A helical minibinder against a bacterial PIN-family toxin

A surface that mixes oily side chains with charged ones poses two chemical problems at once. A binder must cover the oily groups closely enough to displace water, and it must leave the charges either solvated or paired. The target here, the PIN-family toxin component of a bacterial toxin-antitoxin system, presents such a surface: leucines and aromatic rings on neighbouring helices and loops, alongside arginine, lysine and histidine.

The target sequence: MRIILDSNVWLAVLTTDGFCRRLWKKVRHNCTICSSSDILNEIEEKLQLKFGFSSRHARLLALFVEQQTHLVKVVYSVRVCRDPDDDHILAAAFDGECLHLITGDADLLALKKFENVSIVTPREFFELVSHI

The starting binder, a helical design of 85 residues: NLEEEIERLIKEANEKADEAIDHLEEEAKESGKISEEQTQLIELLKDFGKDVNEVLEKIPDLKIALKIAKKIFNIIDLMYDDLFN

The two are predicted to dock like this:
């Protein structure tokens, strides 16, 4: 099963021993977790701006995330969301052939589905995979 | 006690970082090669291990020091879990 995590879900996986980290541990061997250059750049930027990591540490953490994922080359054009970074996540999910986009973003969740991509919270996805 | 909690986090972070580095270095020795990914992980573990060891010295506000120590510990713990789980 191919899935994609938004940047904020990755930040929670990286920095907090919480629900997102438990989800990642549950699915990382059974799912292909996709990423894109835009998602990785957003993670790197947020680690510096929100968490105060050095540019070197933020770069190394983004490379760690890349190592955990299948990097998708994004070519699909999307103009659906108010935030263009949210459009990039939808485009990556589509080009990655992902079944699920895992996010806490209300604008993305309000779509419920984009093409064949189901848009769910980390908790909803955890419940979905608990029957596997 | 905040200082005791920070010292516990430092100790646990060092134990996990050292074990992870030893594992990566042993794999490289056995294979005769080290990958770019292994090198990057060792660099990250060493850098964050150094940062966590210096938290009490460099950060006088213990509430801020605890926040930083927790974040560094959680990053080291994630990499440990990646290697062993």
């Amino acid at each position: 099963m191919r899935i994609i995590l938004d940047s904020n879900v990755w930040l929670a996986v990286l920095t907090t021993d919480g629900f997102c980290r438990r989800l990642w541990k549950k699915v990382r061997h059974n799912c292909t977790i996709c990423s894109s250059s835009d998602i990785l750049n957003e993670i790197e930027e947020k680690l510096q701006l929100k968490f105060g990591f050095s540019s070197r540490h933020a770069r190394l953490l983004a490379l760690f995330v890349e190592q955990q994922t299948h990097l998708v080359k994004v070519v699909y054009s999307v103009r659906v969301c108010r935030d263009p970074d949210d459009d990039h996540i939808l485009a990556a999910a589509f080009d990655g052939e992902c079944l699920h986009l895992i996010t806490g973003d209300a604008d993305l969740l309000a779509l419920k589905k984009f093409e064949n991509v189901s848009i769910v919270t980390p908790r909803e996805f955890f419940e979905l995979v608990s029957h596997i | 006690n905040l200082e005791e909690e920070i010292e516990r986090l430092i100790k646990e972070a060092n134990e996990k970082a050292d074990e992870a580095i030893d594992h990566l270095e042993e794999e490289a020795k056995e294979s005769g090669k080290i990958s770019e990914e292994q090198t990057q992980l060792i660099e990250l573990l060493k850098d964050f291990g150094k940062d966590v060891n210096e938290v009490l010295e460099k950060i006088p506000d213990l509430k801020i020091a605890l926040k930083i120590a927790k974040k560094i510990f959680n990053i080291i713990d994630l990499m440990y879990d990646d290697l062993f789980n």

All structures and binding effects below are computed, not measured, and may be mistaken. The binder meets the target with its second and third helices. Each round makes one or more swaps in the baseline, the best design so far, and is judged against it.

Round 1 changes leucine 41 to tyrosine, leucine 44 to phenylalanine and aspartate 77 to serine, and the predicted effect is negative. In the baseline, Leu41 rests on the target's Phe64, Leu44 covers its Leu60 and Leu61, and Asp77 pairs with its Arg21. The variant has no reliable bound structure, so crowding by the larger rings is only a possibility. The starting design stays.

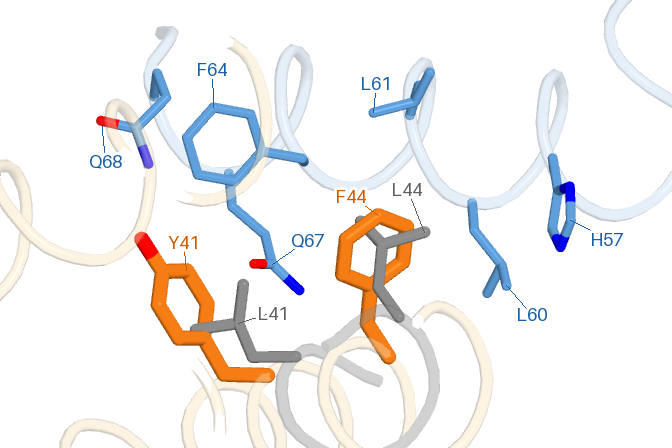
Leucine 41 to tyrosine and leucine 44 to phenylalanine near the target's Leu60, Leu61 and Phe64, with old side chains gray, new ones orange and target residues blue. Here and below, any dashes link polar atoms that lie close in one sampled model; the text counts only contacts that most of the models share.

Round 2 takes glutamate 43 to leucine, aspartate 77 to glycine and methionine 79 to leucine. The predicted effect is negative. These swaps remove the acids that pair with the target's Arg56 and Arg21 and reshape a contact with its Phe64. Glycine also tends to loosen a helix, but the variant cannot be placed with confidence, and the cause remains open.

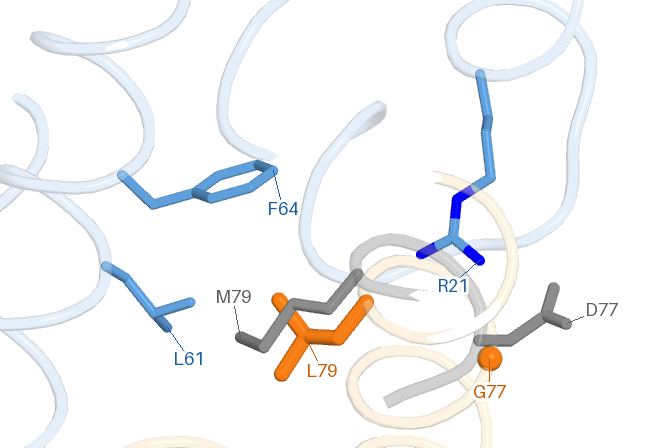
Methionine 79 to leucine and aspartate 77 to glycine, with the target's Arg21, Leu61 and Phe64.

In round 3, aspartate 47 to serine has a neutral predicted effect. The aspartate forms a salt bridge with the target's Arg56 and lies against its His57; serine gives up the bridge but hydrogen-bonds to the histidine. One polar interaction seems to substitute for another, and the baseline keeps Asp47.

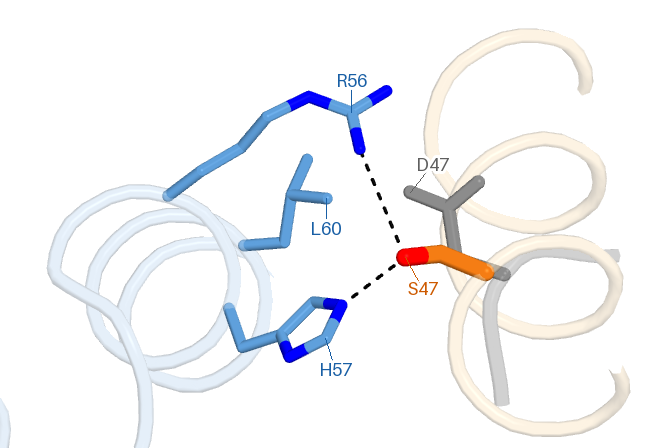
Aspartate 47 to serine beside the target's Arg56, His57 and Leu60.

Round 4 pairs isoleucine 59 to valine with leucine 78 to valine, for a strongly positive predicted effect. Position 59 lies in a loop and makes no lasting target contact in either form. Leu78, on the third helix, touches the target's Val13, Leu14, Arg21, Trp24 and Phe64, whereas valine keeps Arg21 and Trp24. Elsewhere, the binder's Asp47 gains a hydrogen bond to His57 and its Lys71 reaches Phe53. A shorter side chain may let the helix settle better, although neither swap is tested alone. Both enter the baseline.

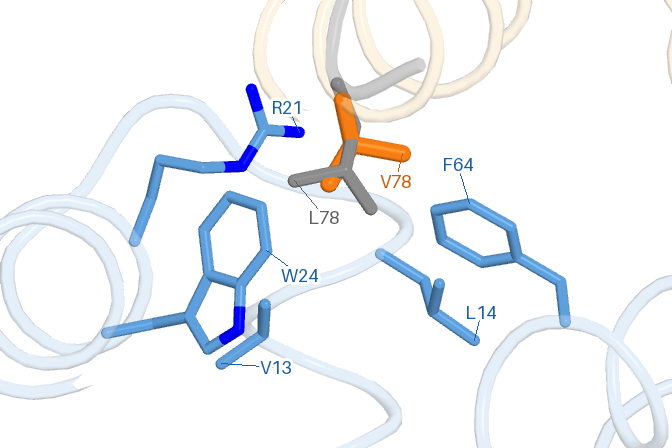
Leucine 78 to valine among the target's Val13, Leu14, Arg21, Trp24 and Phe64.

Round 5 changes isoleucine 68 to glycine, and the predicted effect is large and positive. Neither residue holds a steady contact with the target. Further along the third helix, Ile75 gains a backbone-to-backbone hydrogen bond with the target's Leu14, while the binder's Asp47 loses its bridge to Arg56. The benefit is presumably indirect, perhaps a shift in how the helix sits. Gly68 is carried forward.

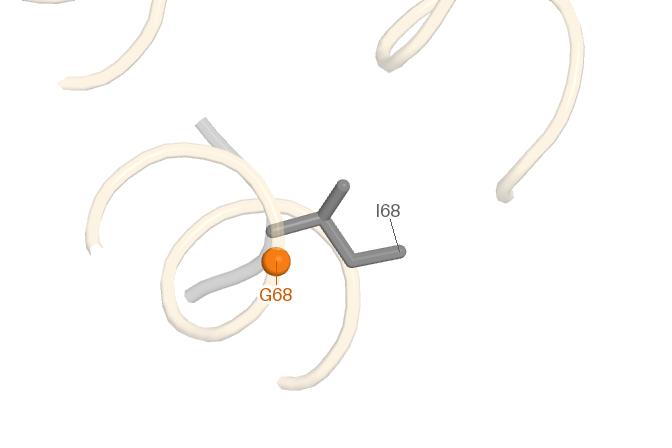
Isoleucine 68 to glycine, with no target residue near enough to draw.

Round 6 combines glutamate 37 to isoleucine, aspartate 47 to asparagine and lysine 70 to glutamate. The predicted effect is strongly negative. In the baseline, Glu37 leans on the target's Gln67, Asp47 hydrogen-bonds to its His57, and Lys70 only grazes its Thr15. No dependable complex emerges for the variant, so the loss cannot be traced to a particular contact.

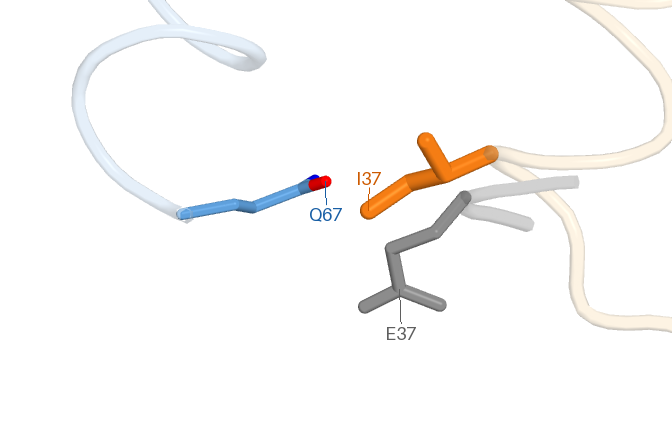
Glutamate 37 to isoleucine near the target's Gln67, with the variant laid onto the earlier design's pose.

Round 7 swaps glutamate 43 to tyrosine, isoleucine 75 to threonine and valine 78 to serine, with a large negative predicted effect. Glu43 pairs with the target's Arg56, Ile75 covers its Thr15, Phe53 and Leu61, and Val78 meets its Leu14, Arg21 and Trp24. Hydroxyl groups are costly to bury on such a largely oily surface, a plausible explanation, though the variant's binding geometry is too uncertain to confirm it.

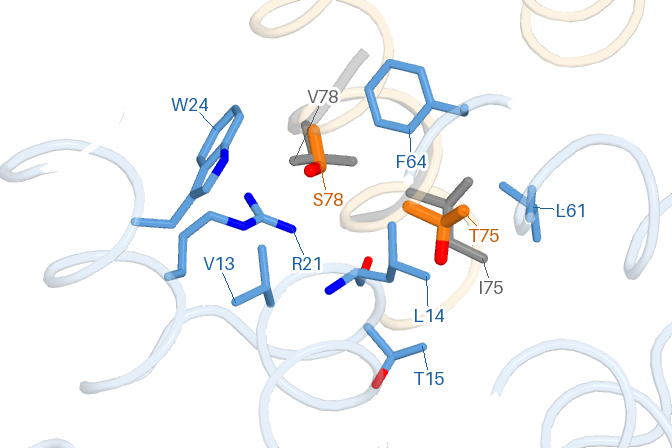
Isoleucine 75 to threonine and valine 78 to serine, laid onto the earlier design's pose near the target's Leu14, Trp24 and Leu61.

For isoleucine 72 to leucine, in round 8, the predicted effect is neutral. Neither side chain on the third helix keeps in touch with the target, and the two are alike in size and oiliness. Ile72 stays.

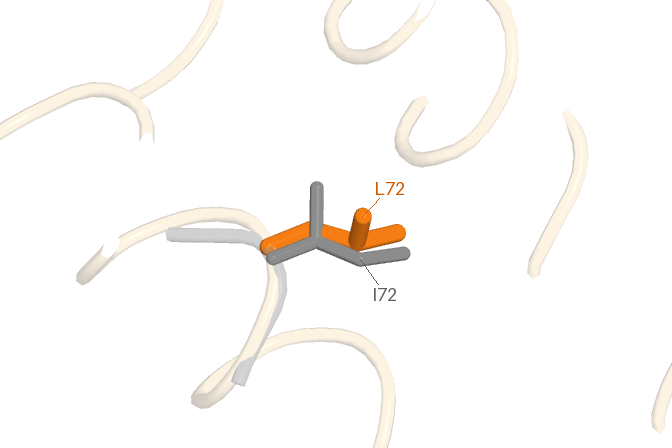
Isoleucine 72 to leucine, with no target residue within drawing range.

Round 9 changes leucine 41 to valine and leaves the prediction essentially unchanged. Leucine sits against the target's Phe64, while the shorter valine only brushes the ring. This contact apparently contributes little, and the baseline retains leucine.

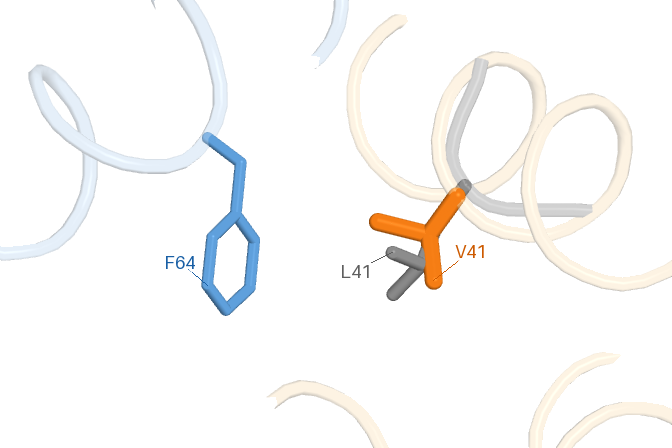
Leucine 41 to valine next to the target's Phe64.

In round 10, leucine 41 to proline comes with asparagine 74 to valine, and the predicted effect is strongly negative. Proline leaves the target's Phe64 and scarcely reaches its Gln67. Valine still touches the target's Thr15, but it loses asparagine's hydrogen bond to that residue's backbone, along with the contacts to Thr16 and Asp17. Either the missing bond or a proline distorting the second helix could be responsible.

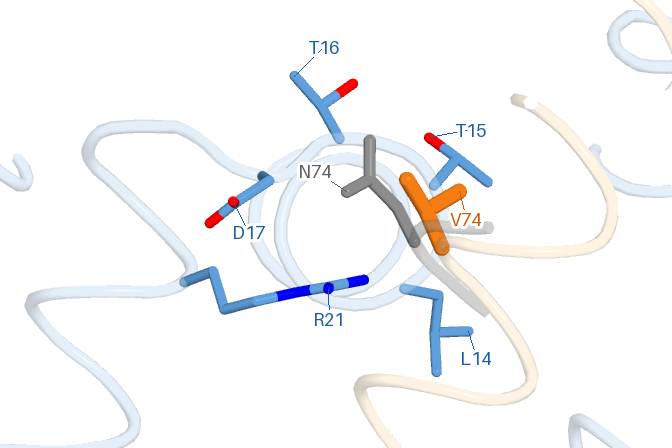
Asparagine 74 to valine beside the target's Thr15, Thr16, Asp17 and Arg21.

Round 11 brings glutamate 37 to proline, methionine 79 to valine and aspartate 82 to serine. Here the predicted effect is positive. Pro37 keeps the contact with the target's Gln67 and adds a backbone hydrogen bond to it; proline is generally easier to accommodate near the start of a helix, as here. Val79 stays on the target's Phe64, as methionine did. Ser82 gives up a salt bridge to Arg28 and a hydrogen bond to Gln68, but keeps Phe64, reaches Trp24 and bonds to Arg28 through the backbone. The binder's Gln40 also engages Leu63 and Gln67. The gain belongs to the set, and all three swaps join the baseline.

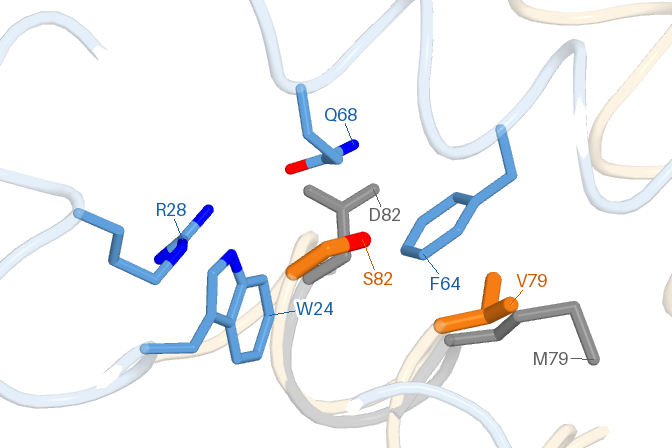
Aspartate 82 to serine and methionine 79 to valine, with the target's Trp24, Arg28, Phe64 and Gln68.

Round 12 makes the swaps leucine 41 to valine and valine 79 to isoleucine, and the predicted effect is negative. Val41 weakens the contacts with the target's Phe64 and Gln67, while Ile79 still lies on Phe64. The binder's Val78 loses that ring, and its Asp51 loses a hydrogen bond to His57. Since Val41 was tolerated earlier, suspicion falls on the isoleucine.

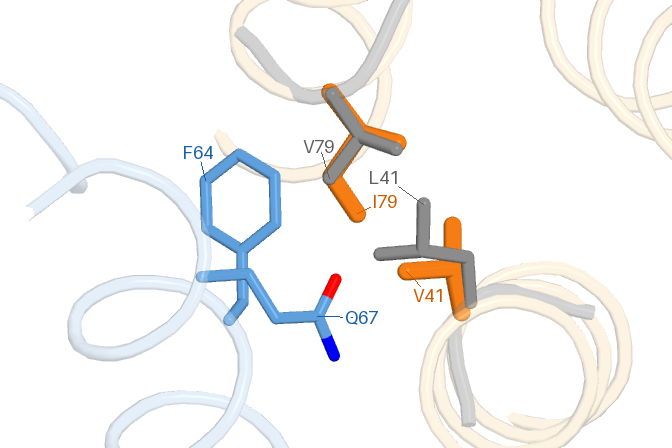
Leucine 41 to valine and valine 79 to isoleucine by the target's Phe64 and Gln67.

Round 13 changes glutamine 40 to glutamate, leucine 44 to phenylalanine and phenylalanine 48 to tryptophan. The predicted effect is large and negative. Glu40 leaves the target's Leu63 and Gln67 for a salt bridge with Arg56, and Phe44 trades Leu61 for His57. Trp48 holds none of phenylalanine's contacts with Phe53, His57 and Leu61. The larger rings may displace the second helix, and the new ion pair does not appear to compensate.

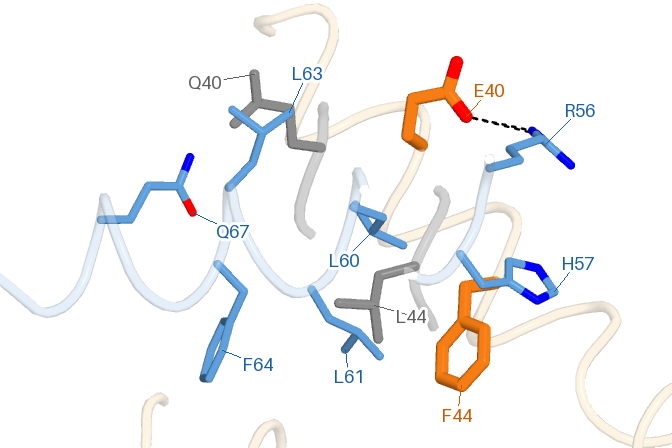
Leucine 44 to phenylalanine and glutamine 40 to glutamate, near the target's Arg56, Leu60, Leu61 and Gln67.

In round 14, leucine 41 to valine and aspartate 77 to serine together have a neutral predicted effect. Valine withdraws from the target's Phe64, and serine replaces the salt bridge to its Arg21 with a glancing contact. That bridge thus looks dispensable, which points to the aromatic swaps as the likelier trouble in round 1. The baseline is unchanged.

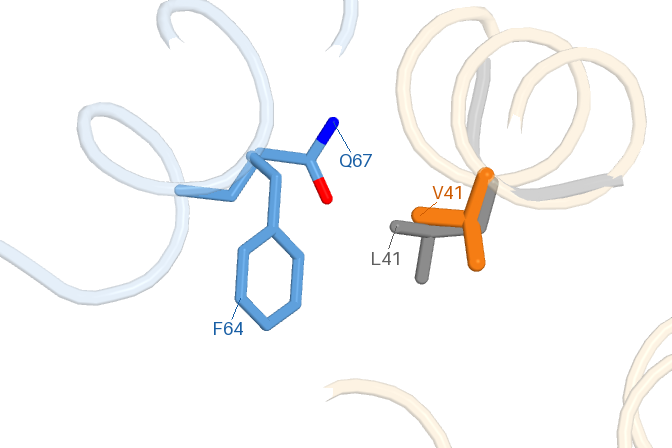
Leucine 41 to valine beside the target's Phe64 and Gln67.

Round 15 swaps phenylalanine 48 to histidine, with a strongly negative predicted effect. Phenylalanine nestles against the target's Phe53, His57 and Leu61, whereas histidine makes no stable contact. The binder's Pro37 and Gln40 also lose contacts further along the helix. This single swap suggests that a smaller, polar ring cannot anchor the helix on this patch.

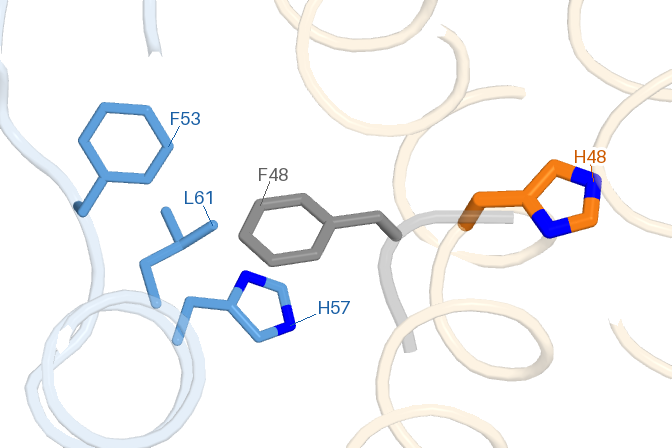
Phenylalanine 48 to histidine, facing the target's Phe53, His57 and Leu61.

Round 16 changes valine 79 to isoleucine alone, and the predicted effect is negative. Both side chains meet the target's Phe64, but contacts shift elsewhere: the hydrogen bond to His57 passes from the binder's Asp51 to Asp47, and its Lys71 leaves Thr15. The extra carbon may nudge the helices out of place, which would also account for round 12. Val79 remains.

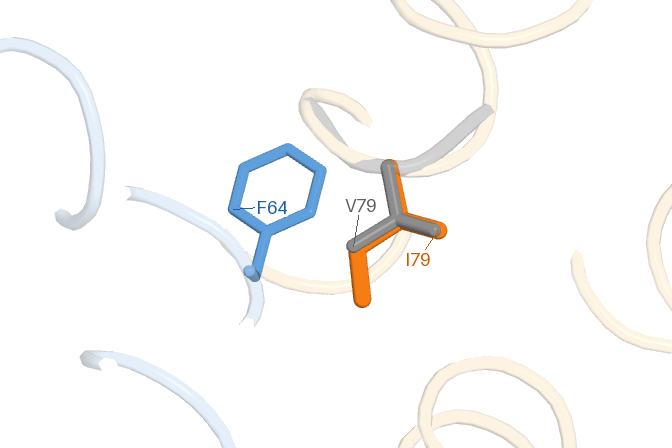
Valine 79 to isoleucine against the target's Phe64.

Round 17 takes leucine 44 to valine and aspartate 81 to alanine. The predicted effect is strongly negative. Valine keeps the target's Leu60 but falls short of Leu61, and alanine exchanges a salt bridge with Lys25 for a contact with Trp24. Nonpolar coverage and charge pairing are lost together, so their shares cannot be separated.

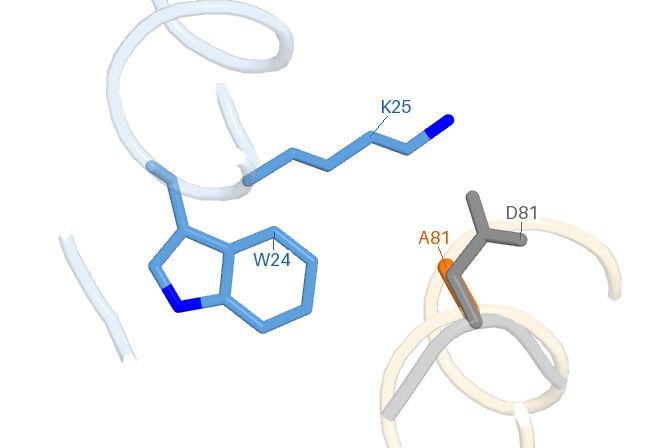
Aspartate 81 to alanine near the target's Trp24 and Lys25.

In round 18, phenylalanine 48 to leucine and valine 78 to isoleucine give a negative predicted effect. Ile78 retains valine's contacts and adds the target's Val13, but Leu48 lets go of Phe53, His57 and Leu61. The vacated patch is the likelier cause, in keeping with round 15, though the larger residue at 78 may contribute.

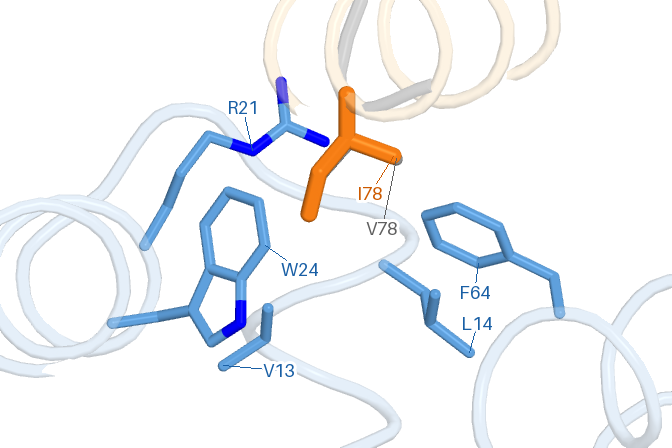
Valine 78 to isoleucine among the target's Val13, Leu14, Arg21, Trp24 and Phe64.

Round 19 changes glutamine 40 to histidine, and the predicted effect is neutral. Histidine keeps the contact with the target's Leu63 but drops the hydrogen bond to its Gln67. An exposed bond like this may be worth little when water can replace it. Gln40 stays.

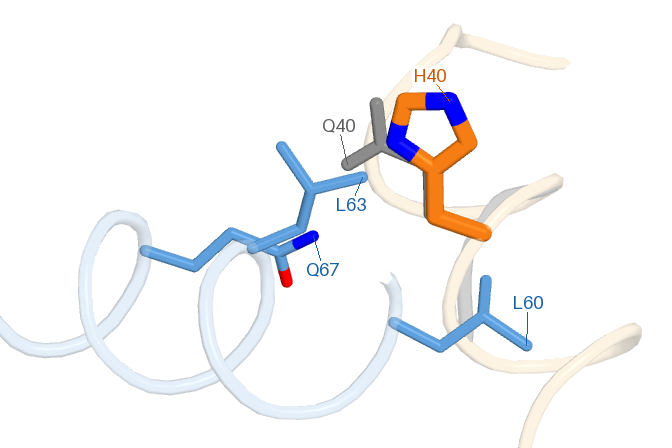
Glutamine 40 to histidine, with the target's Leu60, Leu63 and Gln67.

The best design is the baseline set in round 11, carrying Pro37, Val59, Gly68, Val78, Val79 and Ser82. It is predicted to bind far better than the start, and its interface is modelled with confidence.

The final sequence: NLEEEIERLIKEANEKADEAIDHLEEEAKESGKISEPQTQLIELLKDFGKDVNEVLEKVPDLKIALKGAKKIFNIIDVVYDSLFN

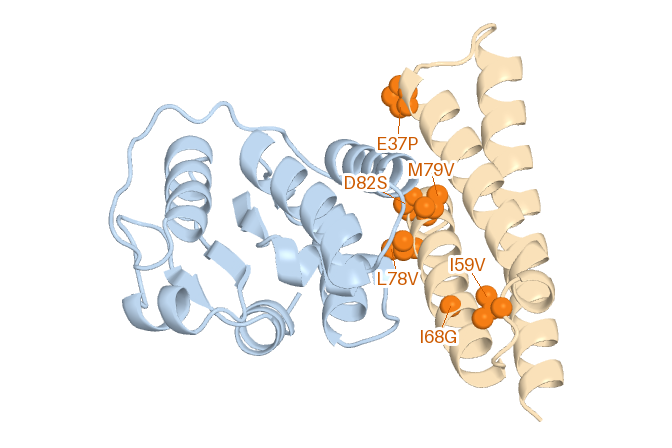
The whole final complex, with the target pale blue, the binder pale orange and side chains that differ from the start as orange spheres.

The predictions favor a closely fitted nonpolar centre. The clearest requirement is the binder's Phe48, set against the target's Phe53, His57 and Leu61; histidine, leucine and tryptophan all lose that patch. Leu44 and Ile75 extend the cover over the target's Leu60, Leu61 and Phe53, though their support comes only from combined swaps. Toward the target's Trp24 and Phe64, compact residues are preferred: valine at 79 over isoleucine and, less directly shown, valine at 78 and serine at 82. Glycine at 68 helps without a steady contact of its own.

Around this centre, the favored design keeps Asn74 bonded to the backbone of the target's Thr15, and places Glu43 and Asp81 opposite its Arg56 and Lys25. Binder positions 40, 41, 47 and 77 accept some smaller or neutral replacements. The changes to avoid, on these predictions, are replacing Phe48 and enlarging Val79 and, more tentatively, resizing Leu44, putting polar groups at 75 and 78, or placing proline well inside the second helix.